The target is PEGA domain-containing protein.

Target sequence: MSEITVSRQTGLVGVLMKVNVYINGECVANLSKDETVTLPLPEGLDMVKLYVDQRGAFTRSKEVIVKAGQTAVIKASAMKTLLGIFGKILGIPYLSIEVTD

Starting binder sequence: SLREYMERVIRDVLEKDGSKVRDYIIEGVADFAARAVLREFRRRKLSEDEKKEVIEENLDTAISFTLALQELADMFDERRGIRPN

In silico complex, binder last:
């Protein structure tokens, strides 16, 4: 079974809310602060598109490609939340994903 | 009051995490967040559950806001703390 690891490392940014994890557009997990999960890939796939959010499109990260066996680390920026109040009209996400082996 | 409640929650979250934030930042952000919540309450007819959601959303934003402002204040103080002797 092919799988990926997803780890929420967002600190206090967004801490009162879970982070929703989407694989190929389908929400498959809801992560609390510092939570790590292993997620199976859809049958026959060795890579998937992954993005995260907390409150829909305004918080949605950029989409990344994650291959079987890789780890997606969810990061957040307190400074971008400050800019996001001004850039709520500009759509500046404060969540991001770093892929590692 | 709502402001006092929100300030207490923000302080508790920061304290539990060990994060240090200047008092005036916490106070200002709590006041701003409470005003935003009350404005939303006046604008919408909200159930009690919806009111709790609005408060939680604004608390979450407020916590992040205090961290960002603390970082900026640290930067300003480092520049002002340089003294030639």
């Amino acid at each position: 079974m092919s799988e990926i690891t997803v780890s929420r490392q967002t600190g206090l940014v967004g801490v009162l809310m879970k982070v929703n994890v989407y694989i190929n557009g389908e929400c498959v997990a809801n992560l609390s602060k510092d939570e790590t999960v292993t997620l199976p890939l859809p049958e026959g796939l060795d890579m998937v598109k992954l993005y995260v959010d907390q409150r829909g499109a305004f918080t949605r990260s950029k989409e990344v490609i994650v291959k079987a066996g890789q780890t997606a680390v969810i990061k957040a920026s307190a400074m971008k939340t400050l800019l996001g109040i001004f850039g709520k009209i500009l759509g500046i996400p404060y969540l991001s994903i770093e892929v590692t082996d | 009051s709502l402001r006092e409640y929100m300030e207490r929650v923000i302080r508790d979250v920061l304290e539990k995490d060990g994060s240090k934030v200047r008092d005036y930042i916490i106070e200002g952000v709590a006041d701003f967040a409470a005003r935003a919540v009350l404005r939303e309450f006046r604008r919408r007819k909200l159930s009690e559950d919806e009111k709790k959601e609005v408060i939680e959303e604004n608390l979450d934003t407020a916590i992040s806001f205090t961290l960002a402002l603390q970082e900026l204040a640290d930067m300003f103080d480092e520049r002002r703390g340089i003294r030639p002797n």

All structures and binding effects described here are computed, not measured.

## Step 1: F65S

Phe65, on the binder's third helix, rests against target Leu82 and Ile85. What happens when it shrinks to serine?

Result: Predicted binding is about the same, and the start remains the running best. Ser65 only grazes target Leu82, but new contacts with target Leu16 and Met17 elsewhere may compensate.

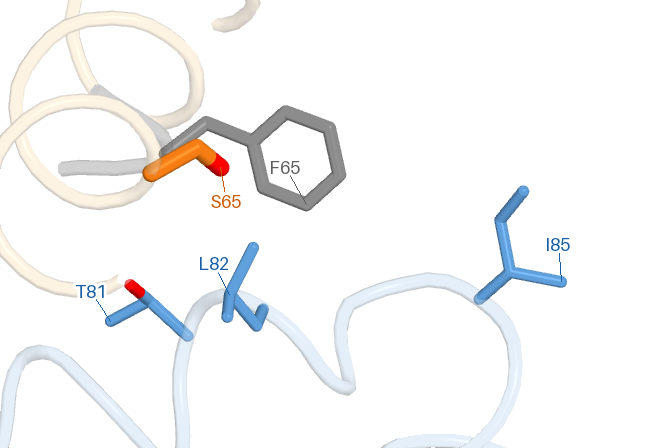
F65S beside target Thr81, Leu82 and Ile85, with the old side chain gray, the new one orange and target residues blue. Throughout, dashed lines are the polar contacts of just the one model drawn; some don't hold up in repeat predictions, and the text doesn't count them.

## Step 2: D17F, E57N, L59V

Binder Asp17, on the first helix, touches target Leu12, while Glu57 and Leu59, on the third, brush target Arg55 and Leu16, respectively. How does replacing all three fare?

Result: The variant ranks worse, with no reliable bound arrangement. Valine's poor fit in helices might contribute, but no change is isolated.

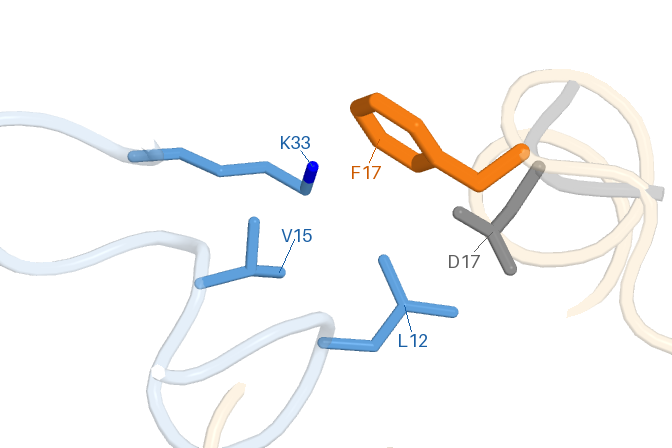
D17F near target Leu12, Val15 and Lys33.

## Step 3: D17Y

What if only binder Asp17 changes, placing a tyrosine beside target Leu12?

Result: The ranking is essentially unchanged, and aspartate stays. Tyr17 reaches target Val15 and Lys33 as well as Leu12, without evident benefit.

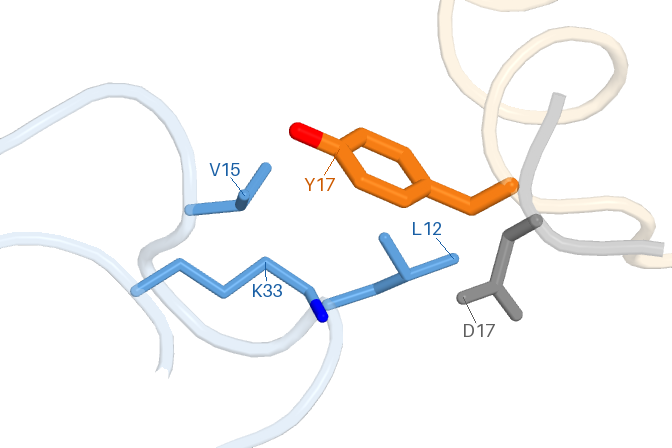
D17Y with target Leu12, Val15 and Lys33.

## Step 4: L59P

Binder Leu59 makes only glancing contact with target Leu16. What does proline do here?

Result: Predicted binding is weaker, and the binder's placement becomes uncertain. Proline lacks a backbone amide hydrogen and probably disrupts the third helix.

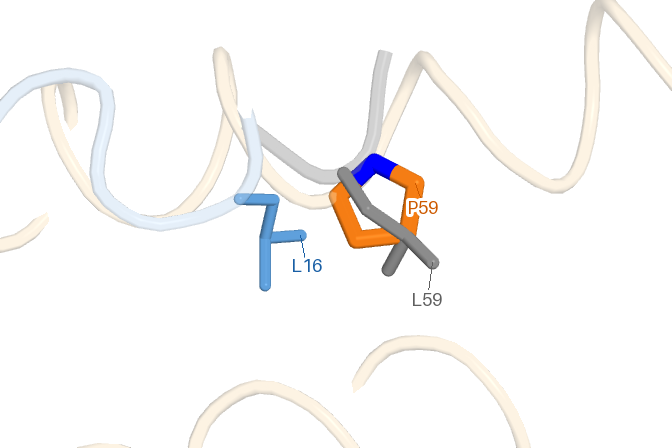
L59P beside target Leu16.

## Step 5: D60Y

Binder Asp60, on the third helix, lies against target Gly14 and Leu16 and hydrogen-bonds to the backbone of target Val15 and Leu16. How does tyrosine compare?

Result: This is expected to be a much weaker binder. No dependable complex emerges, likely because the bulky ring cannot reproduce aspartate's close bonds to the target loop.

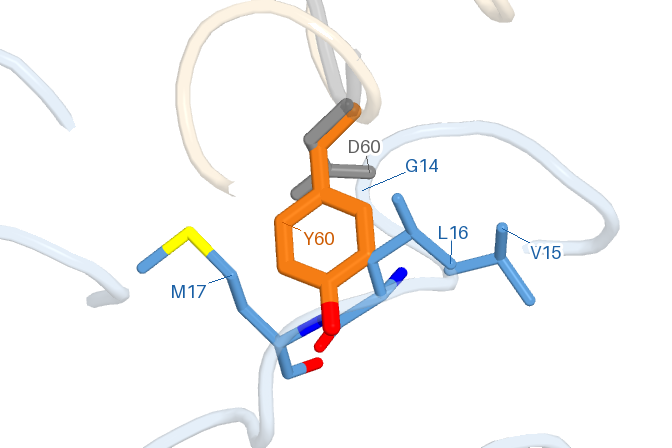
D60Y overlaid on the earlier design's pose, with target Gly14, Val15, Leu16 and Met17.

## Step 6: L59A

What if binder Leu59, which skims target Leu16, becomes alanine?

Result: Predicted binding is much stronger, and L59A enters the running best. Ala59 still hardly meets Leu16, but binder Glu56 now touches target Met17, and binder Glu57 touches target Met17 and Gly56. Alanine is small and, unlike proline or valine, favors helices, so it may let an intact helix settle closer.

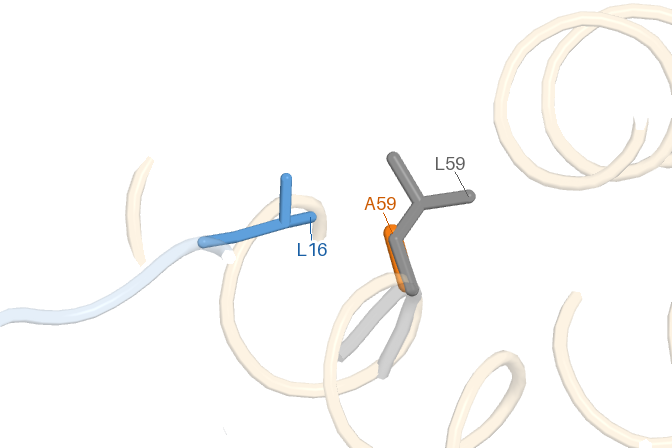
L59A next to target Leu16.

## Step 7: E57M, S64A, R83P

In the binder, Glu57 meets target Met17 and Gly56, third-helix Ser64 meets target Thr81, and loop residue Arg83 has no lasting target partner. What follows from changing them together?

Result: The design ranks far worse. Met57 and Ala64 keep the same partners and Pro83 gains none, so these contacts do not explain the drop.

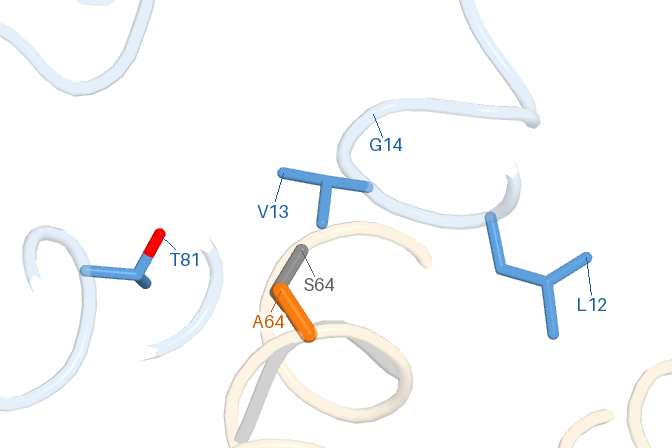
S64A among target Leu12, Val13, Gly14 and Thr81.

## Step 8: S19M, F65Y, A68W

Binder loop residue Ser19 grazes target Leu12. On the third helix, Phe65 contacts target Thr81, Leu82 and Ile85, and Ala68 contacts target Ala78, Met79 and Leu82. How do three larger side chains fare?

Result: Predicted binding is far weaker, with no clear docking position. Tryptophan may crowd the target helix, though the other changes could contribute.

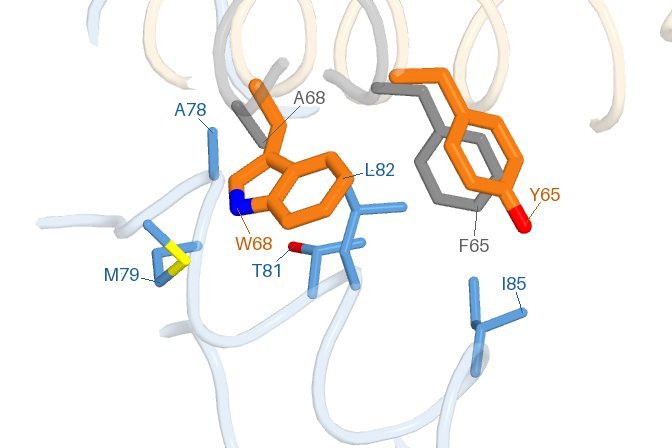
A68W and F65Y facing target Ala78, Met79, Thr81, Leu82 and Ile85.

## Step 9: D60N

Binder Asp60 now touches target Gly14, Leu16 and Met17 while bonding to that loop's backbone. What does its neutral counterpart, asparagine, do?

Result: The variant is expected to be a stronger binder, so D60N joins L59A in the running best. Asn60 keeps those contacts and adds a hydrogen bond to target Gln54, while binder Ile63 reaches target Val15. The amide probably helps because it can donate hydrogen bonds as well as accept them.

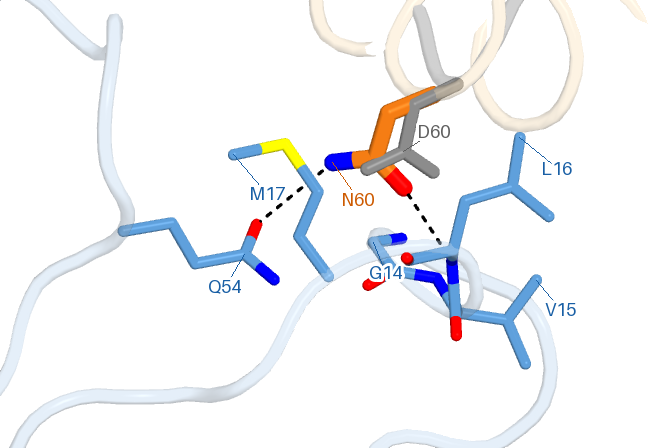
D60N with target Gly14, Val15, Leu16, Met17 and Gln54.

## Step 10: L14I, E56Y, A68D

Binder Leu14, on the first helix, brushes target Leu12. Binder Glu56 touches target Met17 and forms a salt bridge with target Arg55, while binder Ala68 faces target Ala78, Met79 and Leu82. What does this combination do?

Result: It ranks far worse and cannot be placed reliably. A charge against the nonpolar patch is one plausible cause, and removing the salt bridge is another.

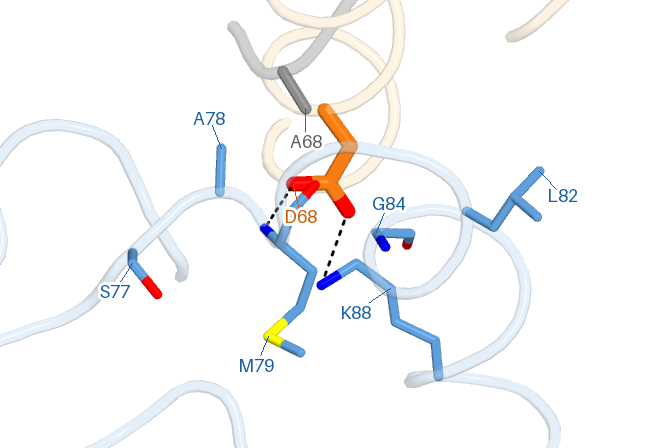
A68D near target Ser77, Ala78, Met79, Leu82, Gly84 and Lys88.

## Step 11: A68G

What if binder Ala68 gives up the methyl group that meets target Ala78, Met79 and Leu82?

Result: Predicted binding holds level, and the running best keeps alanine. Gly68 only skims those residues and binder Leu72 loses target Met79, but binder Ser64 gains target Val13, perhaps balancing the loss.

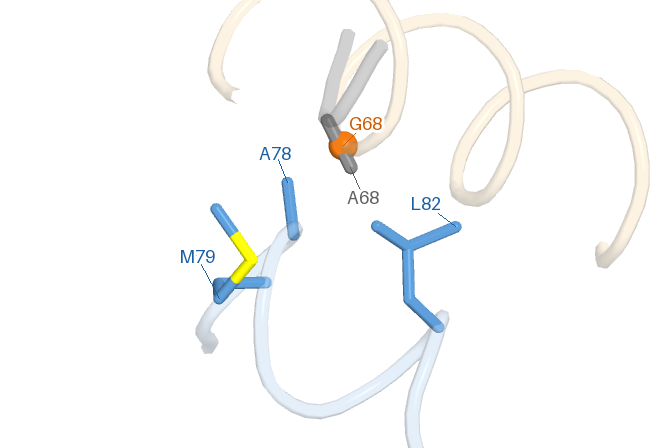
A68G opposite target Ala78, Met79 and Leu82.

## Step 12: N60L

Binder Asn60 hydrogen-bonds to target Gln54 and the backbone of target Val15 and Leu16. How does similarly sized leucine compare?

Result: A much weaker binder is expected, with no trustworthy bound structure. Leucine's side chain cannot hydrogen-bond, suggesting that the right size alone is not enough here.

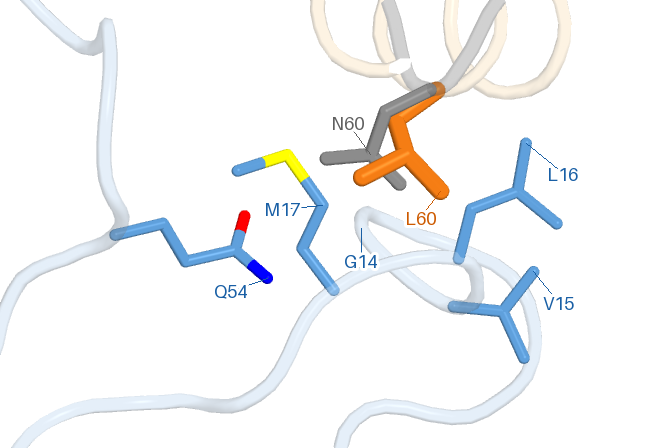
N60L overlaid on the earlier design's pose, with target Gly14, Val15, Leu16, Met17 and Gln54.

## Step 13: D17N, E57Y, L72V

Binder Asp17 touches target Leu12, and third-helix Leu72 touches target Met79. Binder Glu57 meets target Met17 and Gly56 and pairs with the charge of target Arg55. What happens when all three change?

Result: The design ranks worse. Asn17 and Val72 keep their partners, while Tyr57 lies against target Gly56 and Ala57. Its loss of Met17 and the salt bridge may be responsible, though it is not tested alone.

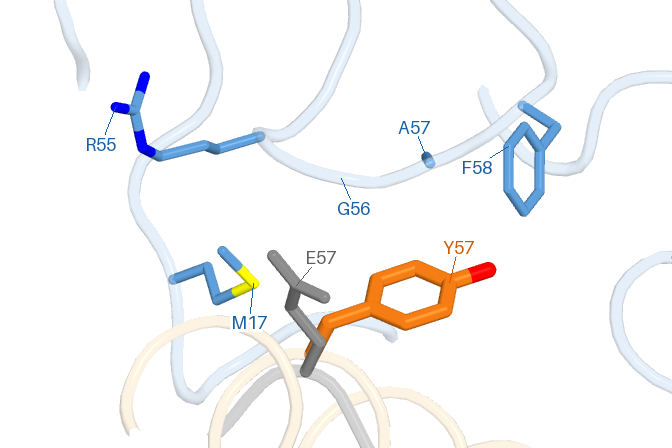
E57Y among target Met17, Arg55, Gly56, Ala57 and Phe58.

## Step 14: D17Y

Binder Asp17 still contacts target Leu12. What does tyrosine do with Ala59 and Asn60 in place?

Result: Predicted binding is again similar, and the change is set aside. Tyr17 adds target Val15 and Lys33 as before, contacts that may be too peripheral to matter.

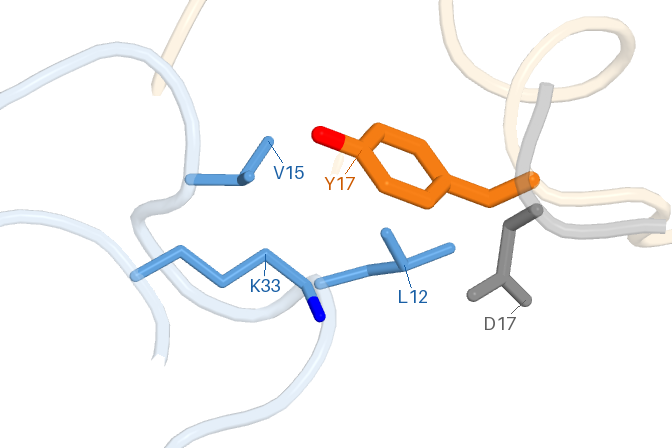
D17Y beside target Leu12, Val15 and Lys33.

## Step 15: F76E

Binder Phe76, late in the third helix, makes no consistent target contact. Does a negative charge there matter?

Result: The design ranks about the same, and phenylalanine stays. Glu76 also lacks a steady partner, which probably explains the tolerance.

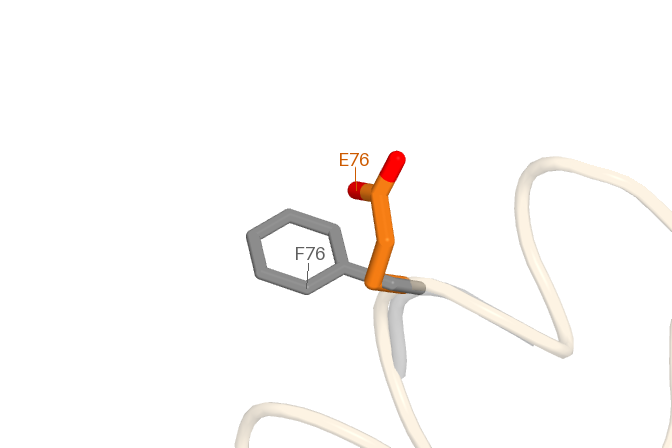
F76E, with no target residue close enough to draw.

## Step 16: E56L, F65M, A68G

Binder Glu56 engages target Met17 and Arg55. Binder Phe65 covers target Thr81, Leu82 and Ile85, and binder Ala68 meets target Ala78, Met79 and Leu82. How do leucine, methionine and glycine fare together?

Result: Predicted binding is stronger, and all three enter the running best. Leu56 lies against target Leu16 and Met17, while binder Glu53 takes over the salt bridge to Arg55. Met65 contacts target Ile85 and Phe86, Gly68 only grazes alanine's partners, and binder Ser64 gains target Val13. Since A68G alone is neutral, the new nonpolar packing may account for the gain, but neither other change is isolated.

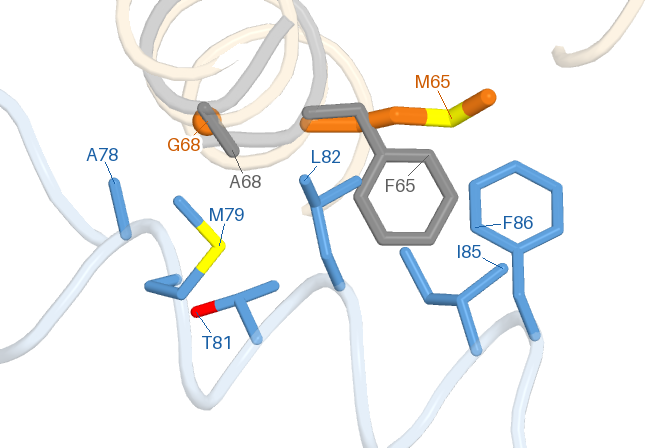
F65M and A68G facing target Ala78, Met79, Thr81, Leu82, Ile85 and Phe86.

## Step 17: D17F

What if binder Asp17, still against target Leu12, becomes phenylalanine on its own?

Result: The ranking hardly moves, and aspartate is retained. Phe17 touches target Leu12 and Lys33, but binder Val13 loses its contact with Leu12, possibly an even trade.

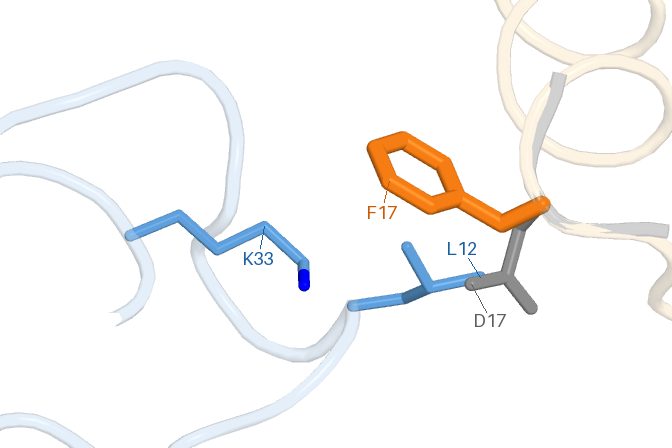
D17F beside target Leu12 and Lys33.

## What the predictions favor

The best design overall carries E56L, L59A, D60N, F65M and A68G, and is expected to be a much stronger binder than the start.

Final binder sequence: SLREYMERVIRDVLEKDGSKVRDYIIEGVADFAARAVLREFRRRKLSEDEKKEVILENANTAISMTLGLQELADMFDERRGIRPN

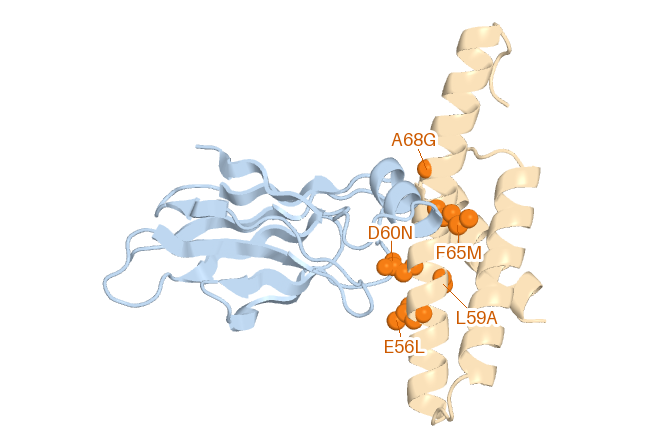
The final complex, with the target pale blue, the binder pale orange and side chains that differ from the start as orange spheres.

The predictions favor a third helix anchored by a short, polar side chain at binder position 60, preferably asparagine, bonding to target Gln54 and the backbone of target Val15 and Leu16. Beside it, position 59 does best with small, helix-friendly alanine. Binder Glu57 and Ser64 seem worth keeping, although they are only changed in groups; in the final model, Ser64 hydrogen-bonds to the backbone of target Gly14.

The preferred combination also sets nonpolar side chains at binder position 56, against target Leu16 and Met17, and position 65, against target Ile85 and Phe86, with a glutamate near target Arg55. Binder position 68 appears to need alanine or glycine, while the single changes at 17 and 76 make little difference. The predictions argue against proline at 59, tyrosine or leucine at 60 and, less certainly, bulk or charge at 68.